# Fitting a nanobody to a DUF4258 protein

A surface that mixes exposed hydrocarbon with charged groups poses a double problem: a binder must cover the nonpolar side chains while giving polar ones partners to replace the water they lose. The site studied here, formed mainly by helices and loops of a DUF4258 domain-containing protein from Hyphomicrobiales, was such a surface. Nothing was tested at the bench; all structures and effects on binding were computed.

Target sequence: MKQPWSPAFATRTINEIGSSLKLTISYTAHAKQRMLERDLVIGDVKYVLKRGFVHEEPEQSTQVGLYKYKIESRTPNSNNRTVRLIIIPDNTSFWVKIVSIMWSDET

Starting nanobody: EVQLVESGGGVVQPGRSLRLSCAASGFTISSKLLHWVRQAPGKGLEWIGNIFMNGGTYYNPSLKSLVTISRDDSTNTLYLQMNSLRAEDTAIYYCARGGIILDDGEFIFLSWGKGTLVTVSS

The predicted pose of the binder on its target:
Amino acid sequence: MKQPWSPAFATRTINEIGSSLKLTISYTAHAKQRMLERDLVIGDVKYVLKRGFVHEEPEQSTQVGLYKYKIESRTPNSNNRTVRLIIIPDNTSFWVKIVSIMWSDET
Amino acid sequence: EVQLVESGGGVVQPGRSLRLSCAASGFTISSKLLHWVRQAPGKGLEWIGNIFMNGGTYYNPSLKSLVTISRDDSTNTLYLQMNSLRAEDTAIYYCARGGIILDDGEFIFLSWGKGTLVTVSS
């Protein structure tokens, strides 16, 4: 199905991508720095992709046909805080680009 | 100022055990993700394992049966217990505060100590 996806469809589709053995993840320099500052690891990112939820409509990315989604979840090591990822998924190649990472309660 | 000071290294015979310490100052040790890494002569860094704020530990699969990471919050100290030491365990051992190990093998840490040398020799 072409993007953009509704929040419900995005949740299911991103969880499928995140659970795939074909999953490839890339990180912006910004996302890497955010992970380091928050003691978040690749396992946290993978958990959110696999088990997280999209609640909001996507935003257009700078790439035609690709969109940014906010997906979030608590993770086993997040100390009861919700981890939010800003991602650009490509369900045809099982690629996910991590644009940014944050706690859901921060601005 | 954040500081990490490793100690407990030295010369040890093969087959023996050794416990390394990492004394932390400038932060509460239970408030940050902590790692042990090592570097053998002429080689790159090798990740040993970590301990999360909640006490959960994870290990390099190749070392899992030989090492144990713990911490003592009352003394603000991280430990690495190593058992059945072999010549290939000769390395400088570092503790590190914060960090990620990416799927491509890239290591990124906020800070780390000067290291302590372990030499396994008969």

Numbering runs sequentially along each chain and follows no antibody convention. Each mutant was built on the incumbent, the best design so far, and compared with it.

## I101L

Binder Ile101, in CDR3, only grazed target Ile42. Leucine here was predicted to strengthen binding, and the mutant became the incumbent. Leu101 was equally peripheral, but binder Ile100 traded target Val41 for Leu36, and binder Glu106 lost its salt bridge to target Lys32. Removing a β-branched side chain may have let the loop settle differently.

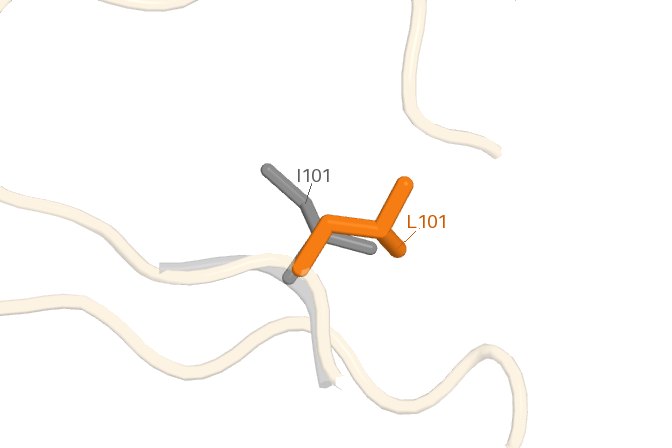
I101L, with the old side chain gray and the new one orange; target residues, blue in other close-ups, are too distant to be drawn. Only one of the repeated predictions is pictured each time, with dashes for its possible hydrogen bonds; the text goes by what most predictions agree on, which may be fewer bonds.

## L33I

In CDR1, binder Leu33 rested against target Asp39. Its replacement by isoleucine was computed to be strongly unfavorable and was discarded. No reliable pose emerged, so new contacts could not be assigned. Branching next to the backbone may have been hard to accommodate.

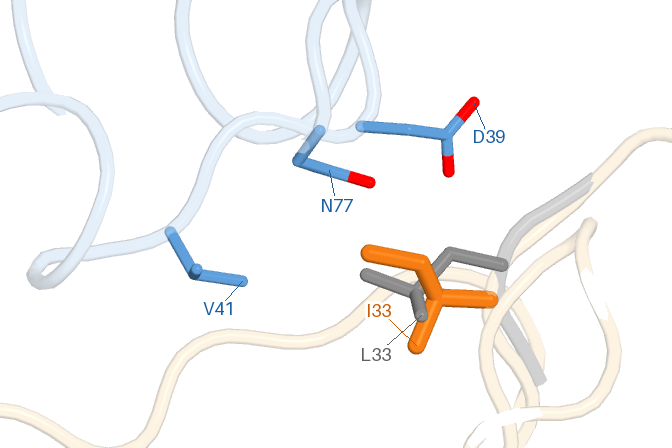
L33I, with target Asp39, Val41 and Asn77.

## G98A

Binder Gly98 in CDR3 made marginal contact with target Leu36 and Asp39. The alanine mutant was predicted to bind more weakly, so glycine stayed. Ala98 packed against Leu36, but binder Leu102 lost contact with target Tyr27, suggesting that the added methyl group displaced another part of the loop.

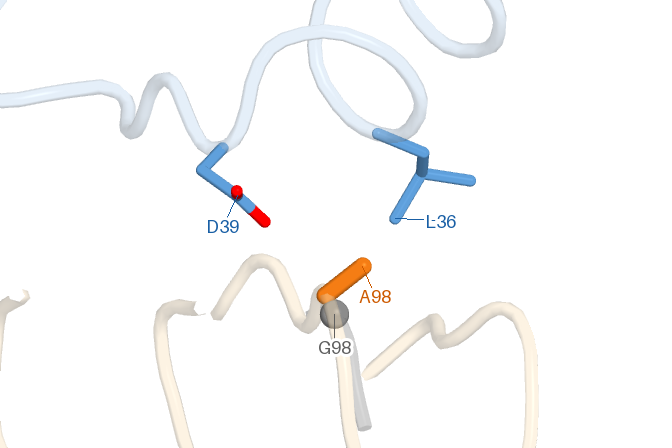
G98A, with target Leu36 and Asp39.

## K32R/L102F

Binder Lys32 formed a salt bridge with target Asp39, while binder Leu102 lay against target Tyr27 and Lys32. Together, the mutations were predicted to strengthen binding greatly, and both were carried forward.

Arg32 kept the salt bridge and added a hydrogen bond to the backbone of target Leu36. Phe102 retained leucine's partners and also reached target Ile42, and the bridge from binder Glu106 to target Lys32 returned. Arginine offers more hydrogen-bond donors and phenylalanine a broader nonpolar face; either could have helped, but neither was tried alone.

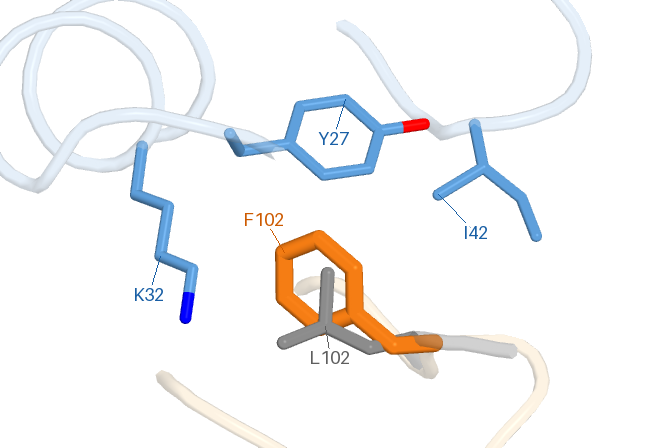
L102F, with target Tyr27, Lys32 and Ile42.

## S31K/I100L

Binder Ser31 scarcely reached target Asp39, whereas binder Ile100 sat on target Met35 and Leu36. This double mutant was predicted to bind much more weakly and was set aside. Lys31 remained peripheral. Leu100 added contacts with target Lys32 and Val41, while binder Glu106 lost its salt bridge. That loss had also accompanied the favorable I101L, so the contacts did not readily explain the result, and neither mutation could be singled out.

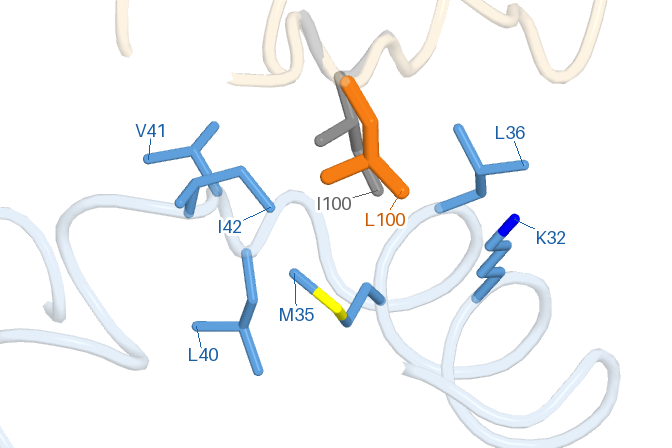
I100L, with target Lys32, Met35, Leu36 and Val41 among the residues drawn.

## F109L

Binder Phe109, in CDR3, brushed target Leu36. Leucine was computed to be neutral, and the incumbent stood. Leu109 was just as marginal, and although binder Leu110 lost its packing against Leu36, this carried no evident cost.

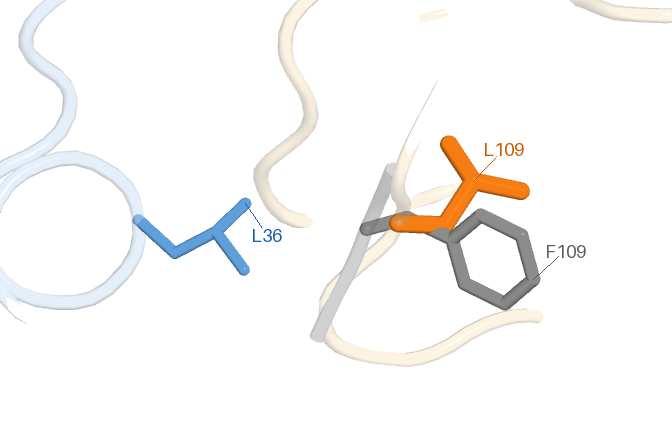
F109L, with target Leu36.

## G56N

Binder Gly56 in CDR2 had no persistent partner on the target. Mutation to asparagine was computed to be favorable and joined the incumbent. Asn56 hydrogen-bonded to target Asn77, a loop residue also engaged by binder Asn54 and Tyr58. An amide can both donate and accept hydrogen bonds, and probably helped by extending this polar network.

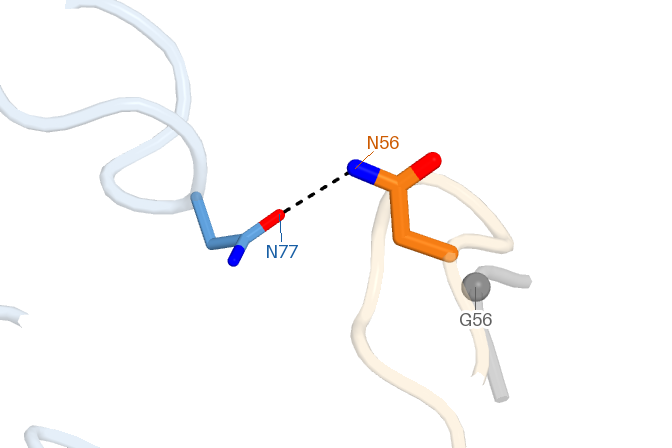
G56N, with target Asn77.

## I108L

In CDR3, binder Ile108 leaned on target Lys32 and Leu36. Predicted binding was essentially unchanged with leucine, which was not adopted. Leu108 touched the same residues, suggesting that this helical surface accepted either shape.

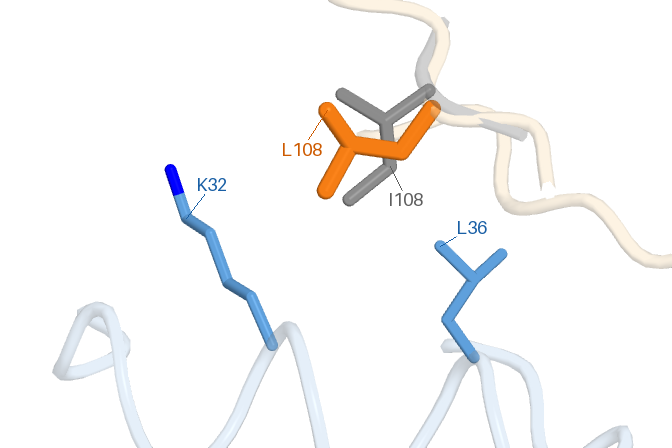
I108L, with target Lys32 and Leu36.

## L101V

Binder Leu101 lay at the fringe of target Ile42. Valine was predicted to weaken binding, and leucine was retained. Val101 also grazed Ile42, but binder Met53 lost contact with target Asp39, as did binder Ile108 with target Lys32. Leucine had now outperformed both isoleucine and valine, consistent with β-branching here affecting the interface indirectly.

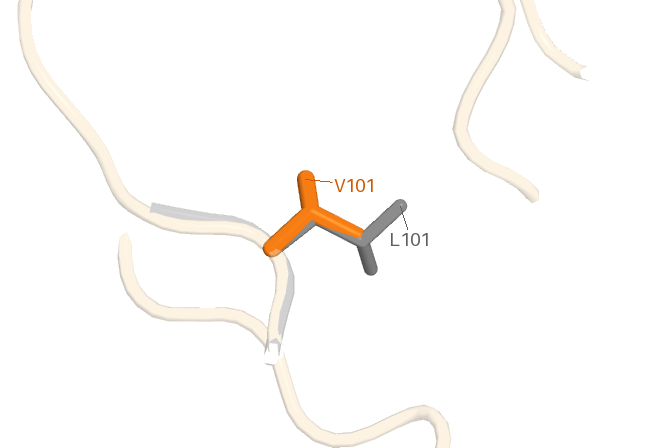
L101V, with no target residue near enough to be drawn.

## M53Q

Binder Met53, in CDR2, packed against target Asp39. The glutamine mutant was predicted to bind about as tightly, so methionine remained. Gln53 formed a hydrogen bond to Asp39, whose benefit may have been offset by the cost of stripping water from the amide.

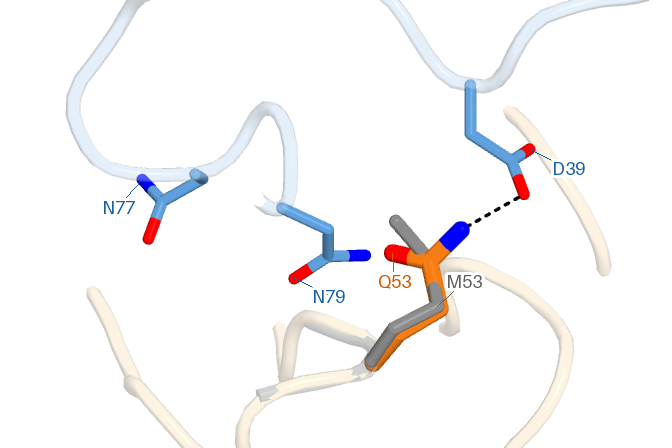
M53Q, with target Asp39, Asn77 and Asn79.

## L110R

Binder Leu110 in CDR3 contacted target Leu36. Arginine made no appreciable difference to computed binding and was not kept. Arg110 still lay against Leu36, presumably using its methylene groups in place of leucine's hydrocarbon.

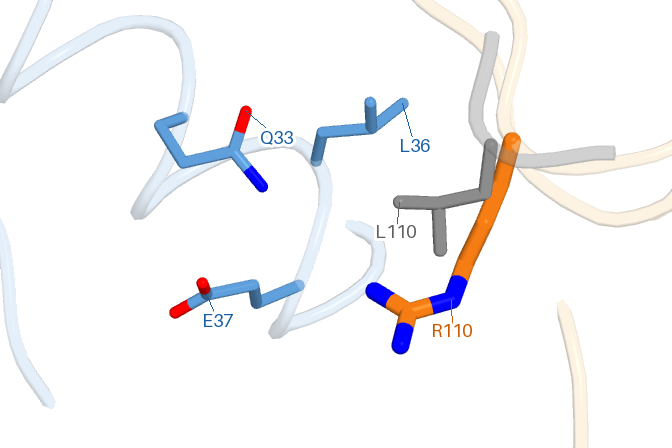
L110R, with target Gln33, Leu36 and Glu37.

## M53L

Leucine replaced binder Met53, which rested on target Asp39. The mutation was computed to be neutral, leaving the incumbent in place. Leu53 preserved the contact; as with glutamine, a side chain of similar bulk seemed sufficient.

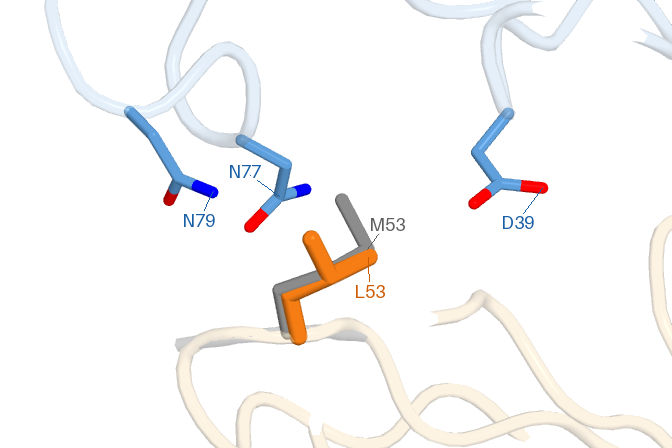
M53L, with target Asp39, Asn77 and Asn79.

## N54S

Binder Asn54 was hydrogen-bonded to target Asn77. With serine, predicted binding stayed about level, and asparagine was kept. Ser54 also bonded to Asn77, so a hydroxyl could apparently stand in for the amide.

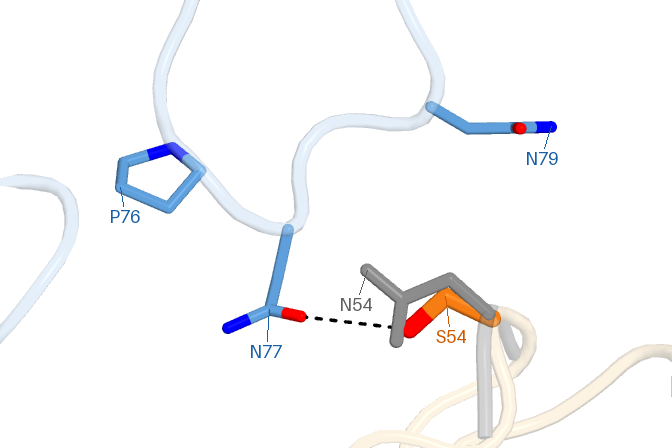
N54S, with target Pro76, Asn77 and Asn79.

## M53Q/I108L

Binder Met53 touched target Asp39, and binder Ile108 touched target Lys32 and Leu36. The combined mutations were computed to be neutral, as each had been alone, and neither was retained. Gln53 again hydrogen-bonded to Asp39, while Leu108 kept only its contact with Lys32.

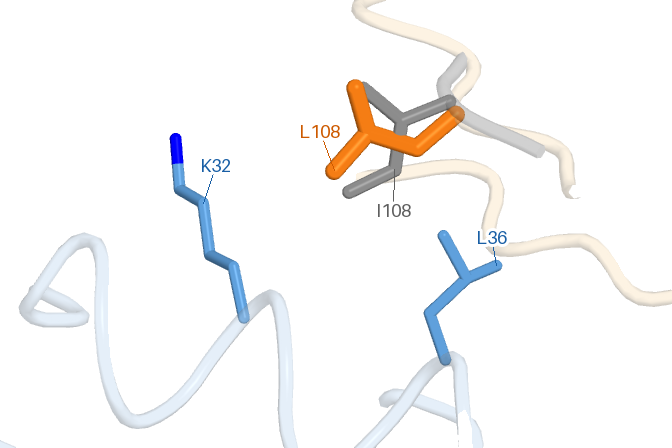
I108L in the double mutant, with target Lys32 and Leu36.

## R32Y

Binder Arg32 lay against target Asp39 and formed a salt bridge with it. Tyrosine was predicted to weaken binding severely and was rejected. Tyr32 found no stable partner, the nanobody shifted on the target, and binder Met53 also lost Asp39. The charge pair had probably helped fix the binder's orientation, a role that a neutral ring could not fill.

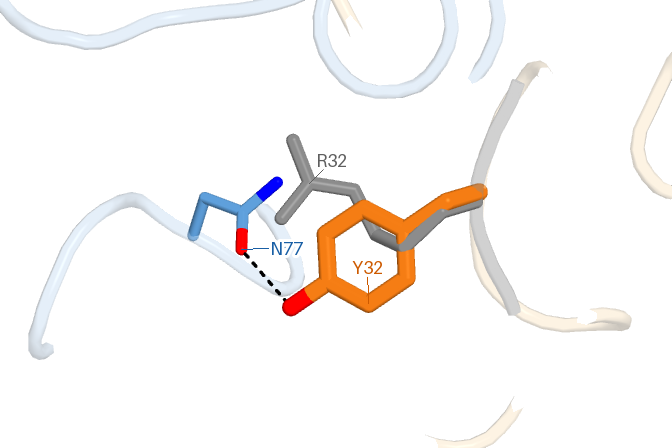
R32Y, with the old binder laid onto the new pose and target Asn77 drawn.

## L33V

In the incumbent, binder Leu33 packed against target Asp39 and hydrogen-bonded to it through the backbone. The valine mutant was predicted to bind far more weakly, so leucine stayed. Val33 kept both interactions, and binder Asn54 even gained a hydrogen bond to the backbone of target Pro76, leaving the loss unexplained by contacts. Taken with L33I, it suggested that this position tolerated β-branching poorly.

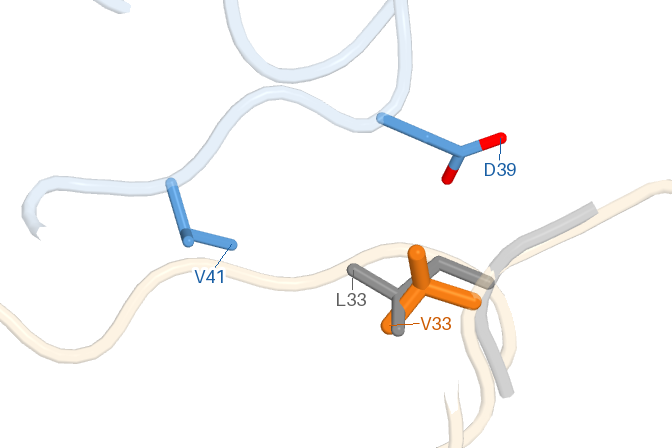
L33V, with target Asp39 and Val41.

## K32R/G56N/I101L/L102F

The best design overall carried these four mutations. It was predicted to bind much more tightly than the starting nanobody, and its interface was modelled with confidence.

Final nanobody: EVQLVESGGGVVQPGRSLRLSCAASGFTISSRLLHWVRQAPGKGLEWIGNIFMNGNTYYNPSLKSLVTISRDDSTNTLYLQMNSLRAEDTAIYYCARGGILFDDGEFIFLSWGKGTLVTVSS

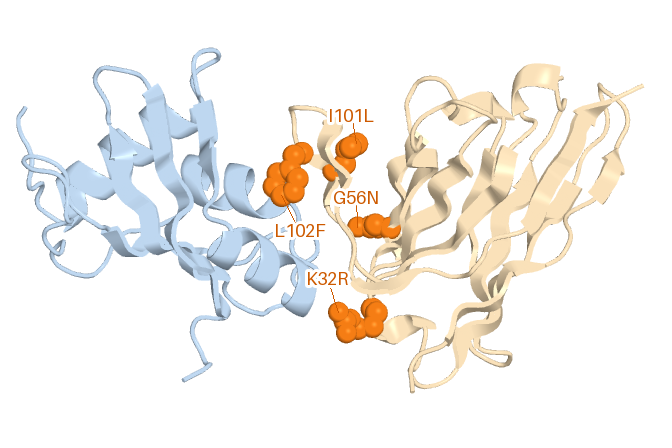
The final complex, with the target pale blue, the binder pale orange and the mutated side chains as orange spheres.

## What this target wants from a binder

Around target Asp39, the predictions favored a positive charge at binder position 32 and leucine at 33. At target Asn77, they favored hydrogen-bonding side chains: binder Asn56, alongside Tyr58 and either asparagine or serine at 54, with Phe52 packing nearby.

In CDR3, the preferred design covered target Met35 and Leu36 with Ile100 and set Phe102 against target Tyr27, Lys32 and Ile42. Binder Asp103 and Glu106 paired with target Lys46 and Lys32, respectively, although these acids, like Phe52 and Tyr58, were never varied. Binder positions 53, 108, 109 and 110 tolerated the replacements tried.

The predictions argued against β-branched residues at binder positions 33 and 101, tyrosine at 32, alanine at 98 and the S31K/I100L pair. Added contacts alone did not ensure tighter predicted binding; the favored binder combined matched charges and hydrogen bonds with nonpolar side chains of suitable shape.